# Fitting a nanobody to a Streptomyces DUF2267 protein

The surface our nanobody covers is made of helices and neighbouring loops on a DUF2267 domain-containing protein from Streptomyces. Every structure and binding effect here comes from computer prediction, with no laboratory test behind it.

Target: MRLDEFLTLVRDRGEYHSEDEAEQVSRAVLWVVASRVGPEEATALASDLPAPLAEALRLERGRPESFGRDEFLQRVAQQTGARPRTAEWDAGAVLSTLTEAVPGERVDRLLTHLPTDCADLFGRTAGR

Starting nanobody: EVQLVESGGGLVQAGGSLRLSCVASGIDISNNIMAWYRQPPGNERDWVATIGFRGTNYADSVKGRFTVSRDNAKNTLYLQMNSLEPEDTATYYCWDPVRFIWGQGTLVTVSS

Computed backbone of the complex, before any changes:
């Protein structure tokens, strides 16, 4: 999926005013994903995405972290300046677009490395 | 090239106030998410506050005492710190969470 196509979908789903806002949210969400799944899975995901989005996944992080859905959304909120409920909307807009942008096998691998309760953010049922 | 330069740090007594500045170049902060972090001596960097198109969010430890703002004409981000406590002693960093760029930091020391 091309960057402009990705950002158009994110903008529509998140109801953002511009592609610049959609890109900022997309990069913030992907950075939190990278911190949760660790550098190996983040690098693999980055290979399926256009360069500006891939950069968010390749940024140096000190250590892989283990946290659940609530902490995931809190970190998205911290990155965007949003409240946690708004962060859920933002995460949903980005992650549902991600499921269309990358191979289904990539999404399945991500879900095995995320807490089970994160599957709904992708618009998918947990497992498999 | 994006650059962030912090200033305004120094020594202050507990209960005092300081205003930190972060001058940005290579980016128009009016449309950018911007954040403040701090690193206490010997510790990791902790999130302090974020301002962006979604609004403003603060760490619980600073709510009601710290205010983030910006002056778009000067392309400058501010952190107003009131009711300072010794636990606020840290190097304070301006952070671009979109491009993942840090400033050099400015040291704030709060003495008892």
């Amino acid at each position: 999926m091309r960057l402009d196509e990705f950002l158009t979908l994110v903008r529509d789903r998140g109801e953002y005013h511009s592609e610049d806002e959609a890109e900022q949210v997309s990069r913030a969400v992907l950075w939190v994903v990278a911190s949760r799944v660790g550098p190996e899975e983040a690098t693999a995901l980055a290979s399926d995405l256009p360069a500006p989005l891939a950069e968010a996944l390749r940024l140096e992080r000190g250590r892989p972290e283990s946290f659940g859905r609530d902490e995931f959304l809190q970190r998205v909120a911290q990155q965007t300046g949003a409240r946690p409920r708004t962060a859920e909307w933002d995460a949903g807009a980005v992650l549902s677009t991600l499921t269309e942008a990358v191979p289904g096998e990539r999404v399945d691998r991500l879900l095995t490395h995320l807490p089970t309760d994160c599957a709904d953010l992708f618009g998918r049922t947990a497992g498999r | 090239e994006v650059q962030l330069v912090e200033s305004g740090g120094g020594l202050v007594q507990a209960g005092g106030s300081l205003r930190l500045s972060c001058v940005a170049s290579g980016i128009d902060i009016s449309n950018n998410i911007m954040a403040w972090y701090r690193q206490p001596p010997g510790n990791e960097r902790d999130w302090v506050a974020t301002i962006g198109f979604r609004g403003t969010n603060y760490a619980d430890s600073v709510k009601g005492r710290f205010t983030v703002s910006r002056d778009n004409a000067k392309n400058t981000l501010y952190l107003q710190m009131n009711s300072l406590e010794p636990e606020d002693t840290a190097t304070y960093y301006c952070w671009d969470p979109v491009r993942f760029i840090w400033g050099q930091g400015t040291l704030v020391t709060v003495s008892s």

Numbering runs sequentially along each chain, without an antibody scheme. Each step mutates the incumbent, the best binder so far, and is judged against it.

## Step 1: F53L and R54G

Q: In CDR2, F53 rests against target Y16, E21, Q24 and V25, while R54 touches target Y16, A82 and T86 and forms a salt bridge with D90. Is predicted binding preserved, improved or reduced following F53L with R54G?

A: Sharply reduced, with no reliable placement on the target. Losing the ring, the charge or both could be responsible.

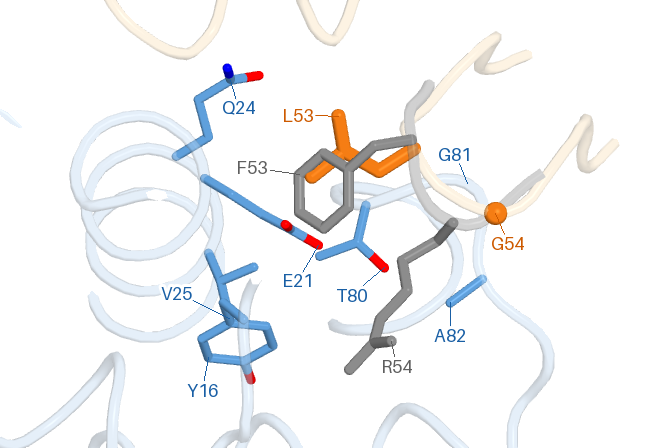
F53L and R54G near target Y16, E21, Q24 and A82, with old side chains gray, new ones orange and target residues blue. The close-ups each come from a single predicted structure, whose polar contacts are dashed; the discussion ignores those that don't recur across predictions.

## Step 2: F53V and V98Q

Q: F53 covers that same patch, and CDR3's V98 touches target Q24 and makes a backbone hydrogen bond with R27. Forgive a basic question: what do F53V and V98Q do to predicted affinity?

A: They reduce it greatly. Q98 adds a hydrogen bond to target R27, but V53 misses target Y16 and V25. Valine may simply be too short.

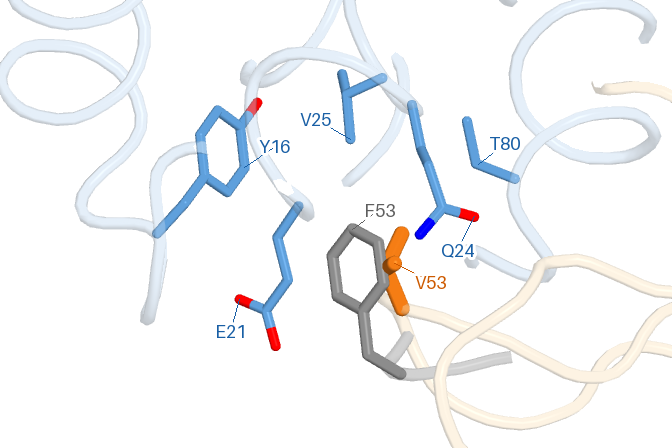
F53V beside target Y16, E21, Q24 and V25.

## Step 3: F53M

Q: Now only F53 changes, giving up the ring that spans target Y16 to V25. Is F53M predicted to bind more strongly?

A: No, more weakly. M53 reaches only target E21, and binder R54 gains a salt bridge there while leaving target Y16, A82 and T86. A broad ring probably fills this patch better than an aliphatic chain.

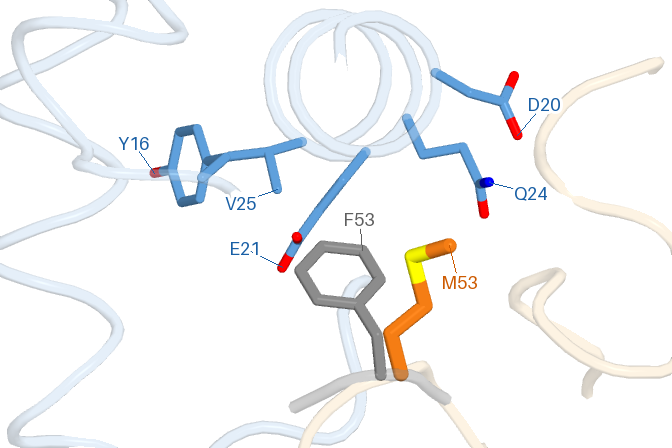
F53M beside target Y16, E21, Q24 and V25.

## Step 4: T50V and P97H

Q: CDR2's T50 hydrogen-bonds to the backbone of target Q78 and touches G81; CDR3's P97 grazes target Q79. Would you keep the T50V/P97H variant or drop it?

A: Drop it; predicted binding suffers badly. H97 hydrogen-bonds to the backbone of target Q24 and A28, but V50 touches target Q78 without bonding. The missing hydroxyl or the lost rigidity of proline could explain it.

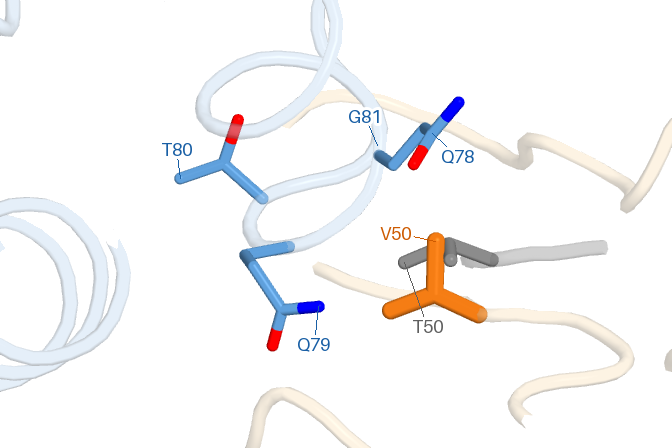
T50V beside target Q78 through G81.

## Step 5: F53V and R54T

Q: F53 lies on the target's Y16 patch, and R54 pairs with target D90. Is F53V with R54T a predicted upgrade?

A: No, a severe downgrade, and the binding arrangement becomes uncertain. These short side chains presumably replace neither the ring nor the salt bridge.

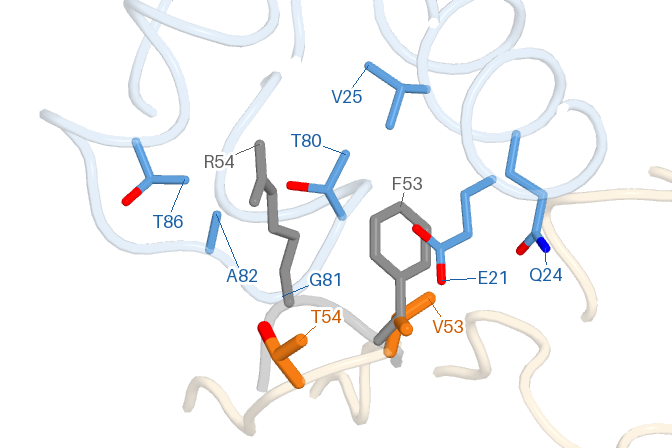
F53V and R54T, overlaid on the earlier pose, near target E21, Q24, A82 and T86.

## Step 6: T50R

Q: T50 sits close against the backbone of target Q78 and G81. Is predicted binding preserved, improved or reduced following T50R?

A: Greatly reduced, with no trustworthy pose. Arginine is probably too large for a spot that seems to suit a small hydroxyl-bearing residue.

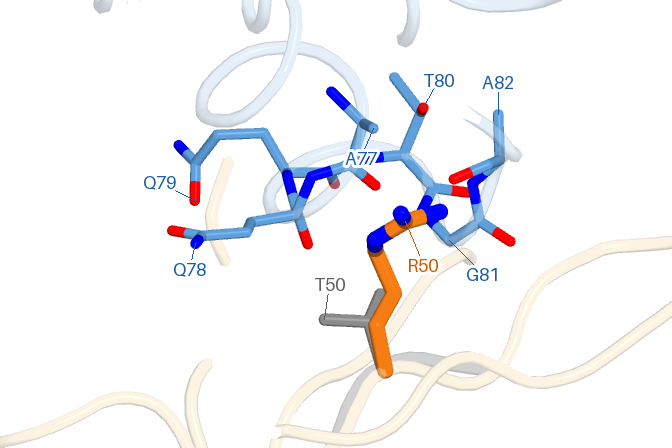
T50R, overlaid on the earlier pose, beside target A77 through A82.

## Step 7: N31Q and G52N

Q: CDR1's N31 makes a backbone hydrogen bond with target Q24, and CDR2's G52 has no consistent partner. What do N31Q and G52N do to predicted affinity?

A: They raise it, giving a new incumbent. Q31 keeps the bond, N52 hydrogen-bonds to the backbone of target T80 and G81, and binder W95 meets target W31. Engaging that loop may help, though neither mutation is tested alone.

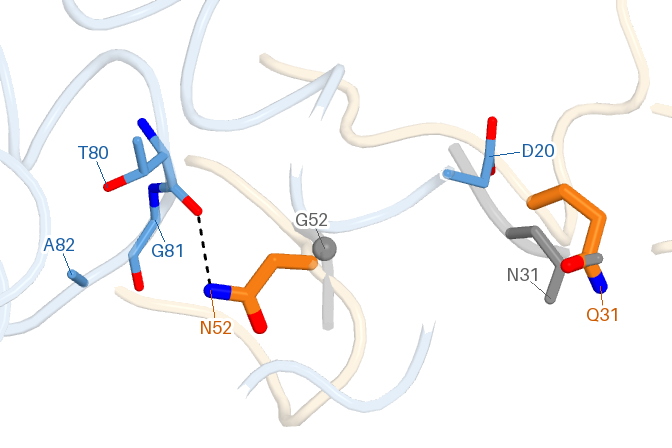
N31Q and G52N with target D20, T80, G81 and A82.

## Step 8: P97S and F100M

Q: In CDR3, P97 now leans on target Q79, and F100 on target R27, W31 and A56. Is P97S with F100M predicted to bind more strongly?

A: No, far more weakly. M100 keeps those neighbours and adds target L59. S97 bonds to target Q24 instead, and binder W95 loses its hydrogen bond to target Q79. Proline may have been holding the loop in shape.

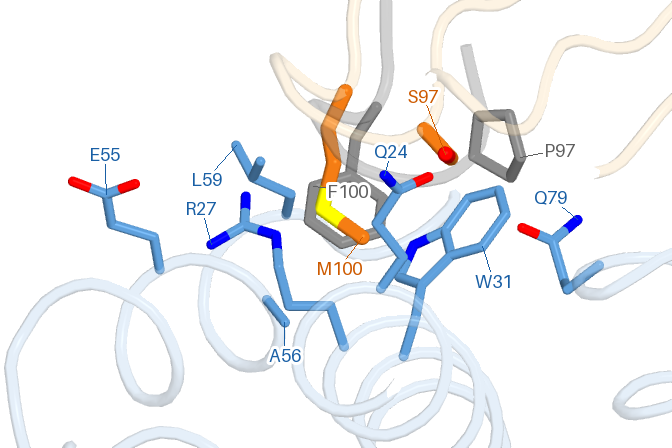
P97S and F100M near target Q24, R27, W31 and Q79.

## Step 9: F100Q

Q: F100 still lies against target R27, W31 and A56. Would you keep F100Q or drop it?

A: Keep it; predicted binding improves, and it becomes the incumbent. Q100 touches only target W31, while binder V98 settles against target R27. A ring seems unnecessary here, though the contacts do not clearly explain the gain.

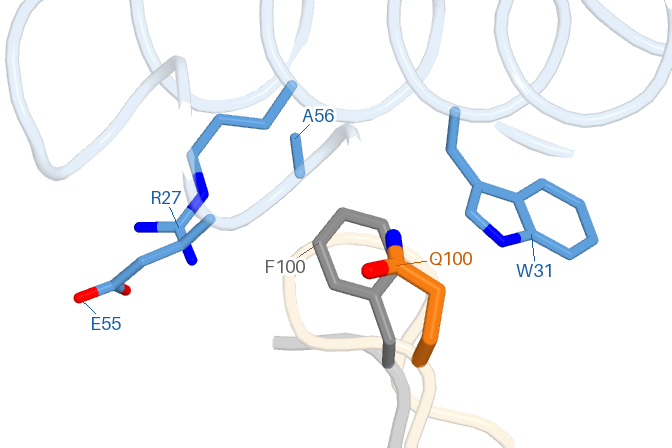
F100Q beside target R27, W31, E55 and A56.

## Step 10: N32K

Q: CDR1's N32 only brushes target Q24. Is N32K a predicted upgrade?

A: No, a large downgrade. K32 forms a salt bridge with target D20, but binder N52 lets go of target G81, and binder F53 of target Q24. The new charge pair may pull the neighbouring loop out of place.

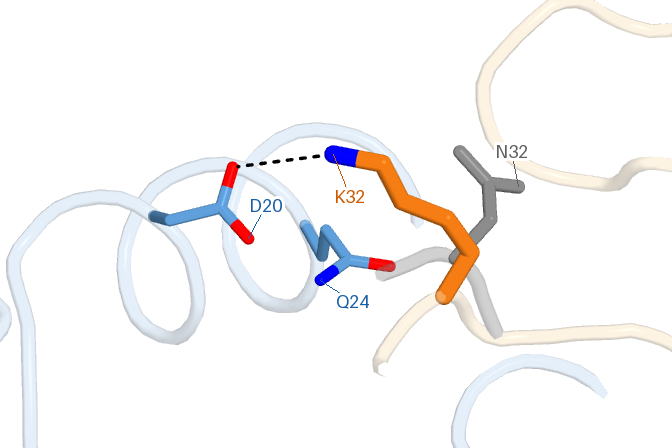
N32K beside target D20 and Q24.

## Step 11: N52S and N57V

Q: In CDR2, N52 hydrogen-bonds to the backbone of target T80 and G81, and N57 to that of target A82. Is predicted binding preserved, improved or reduced following N52S with N57V?

A: Improved, and both enter the incumbent. S52 hardly contacts the loop, and V57 rests on target G81. Binder R54 now bonds to the backbone of target T80, and binder F53 meets target Y16 and V25 while leaving Q24. Together, the smaller residues may let CDR2 seat better.

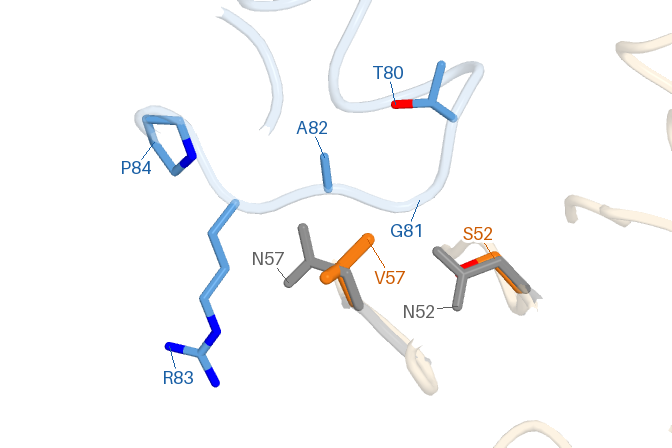
N52S and N57V beside target T80 through P84.

## Step 12: V57I and V98M

Q: V57 touches target G81; V98 touches target Q24 and R27. What do V57I and V98M do to predicted affinity?

A: They lower it steeply. Both keep their contacts, and I57 adds target A82, but binder F53 leaves target Y16 and binder R54 loses its bonds to target T80. Extra bulk at either site may shift the fit.

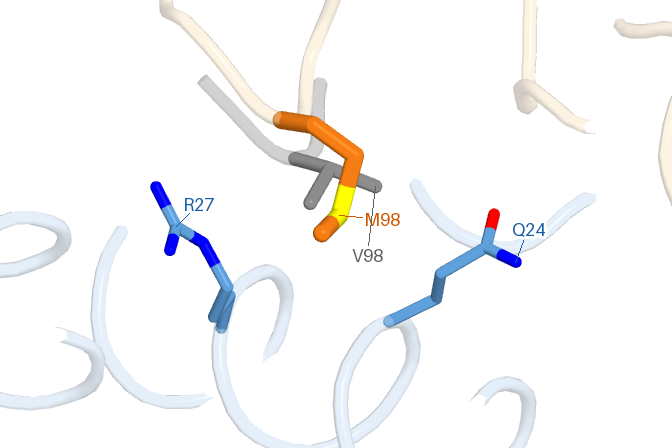
V98M beside target Q24 and R27.

## Step 13: Q100N

Q: Q100 rests against target W31. Is Q100N, one carbon shorter, predicted to bind more strongly?

A: No, much more weakly. N100 touches target W31 and L59, but binder Y37 and W95 lose their hydrogen bonds to target Q79. The shorter amide may reposition CDR3.

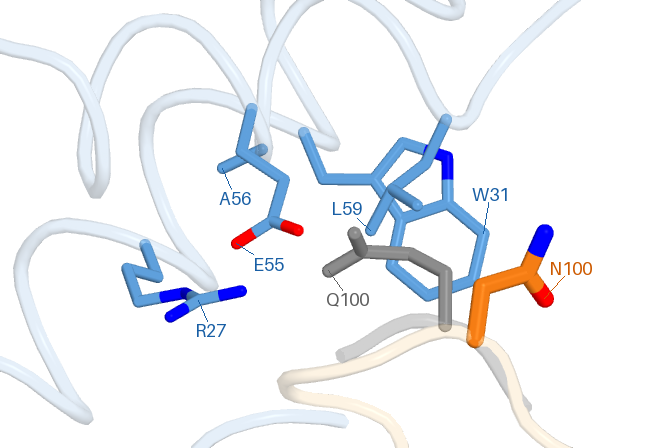
Q100N near target R27, W31, A56 and L59.

## Step 14: I33L and T50Y

Q: CDR1's I33 touches target Q24 and T80, with a backbone hydrogen bond to Q24; T50 bonds to the backbone of target Q78. Would you keep the I33L/T50Y variant or drop it?

A: Drop it; predicted binding falls heavily, and no dependable complex emerges. Tyrosine may crowd the site as arginine seemed to, although I33L could contribute.

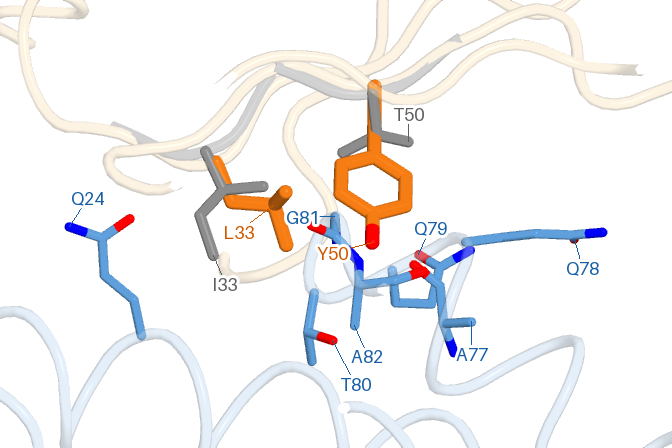
I33L and T50Y, overlaid on the earlier pose, near target Q24 and A77 through A82.

## Step 15: P97L and R99Y

Q: P97 contacts target Q79, and R99 skims target R27. Is P97L with R99Y a predicted upgrade?

A: No, a downgrade. L97 moves to target Q24 and A28, and Y99 just grazes target R58. Binder F53 loses target Y16, and binder R54 its bonds to target T80, so a reshaped CDR3 may disturb CDR2.

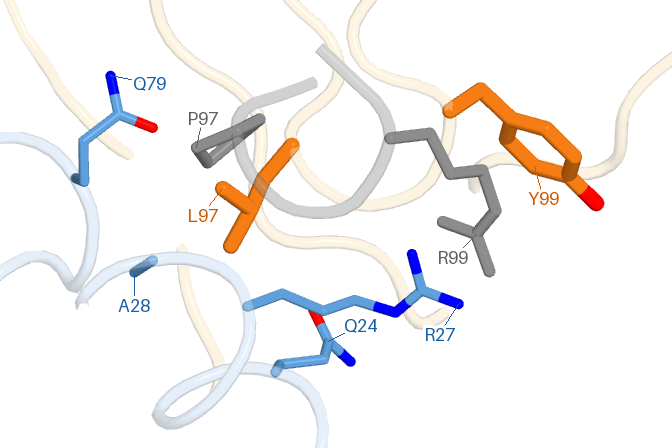
P97L and R99Y near target Q24, R27, A28 and Q79.

## Step 16: S52D and V98A

Q: S52 lies lightly against target T80 and G81, and V98 against target Q24 and R27. Is predicted binding preserved, improved or reduced following S52D with V98A?

A: Strongly reduced, with the pose left unresolved. Aspartate may sit poorly beside backbone carbonyls, or alanine may cover too little surface.

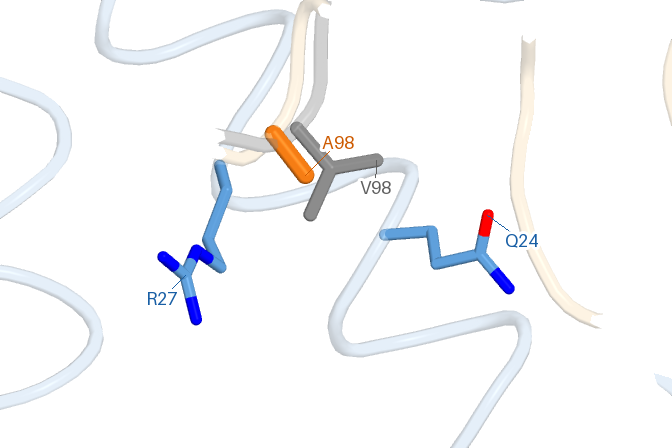
V98A, overlaid on the earlier pose, beside target Q24 and R27.

## What this target wants

The best design comes from step 11 and carries N31Q, G52S, N57V and F100Q. It is predicted to bind far better than the start, with a confidently modelled interface.

Final nanobody: EVQLVESGGGLVQAGGSLRLSCVASGIDISQNIMAWYRQPPGNERDWVATISFRGTVYADSVKGRFTVSRDNAKNTLYLQMNSLEPEDTATYYCWDPVRQIWGQGTLVTVSS

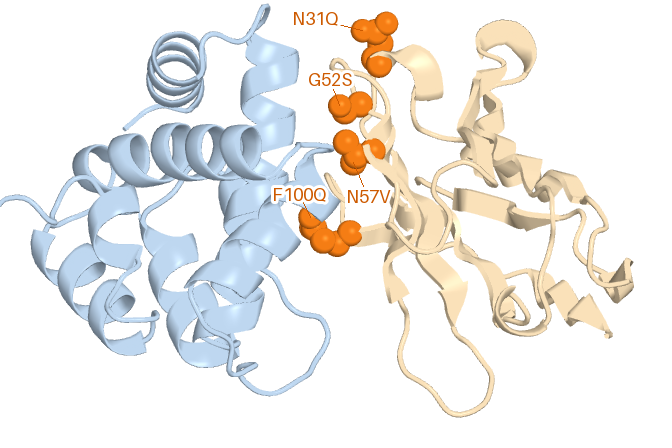
The whole final complex, with the target pale blue, the binder pale orange and side chains that differ from the start as orange spheres.

In CDR2, the predictions favor an aromatic F53 over target Y16, E21 and V25, and a long, positive R54 reaching target T80 and D90. Along the target's Q78 to G81 stretch, they favor a small hydroxyl at T50 and the compact pair S52 and V57.

In CDR3, they favor P97 by target Q79, a modest hydrophobic V98 against target Q24 and R27, and glutamine over phenylalanine or asparagine at position 100, beside target W31. Binder Q31 and I33 hold target Q24, while binder Y37 and W95 bond to target Q79. Support for R54, P97 and V98 comes only from paired mutations.

The predictions argue against bulk at binder position 50, losing the ring at 53, and lysine at 32. A new contact seems worth little here if it unsettles those already in place.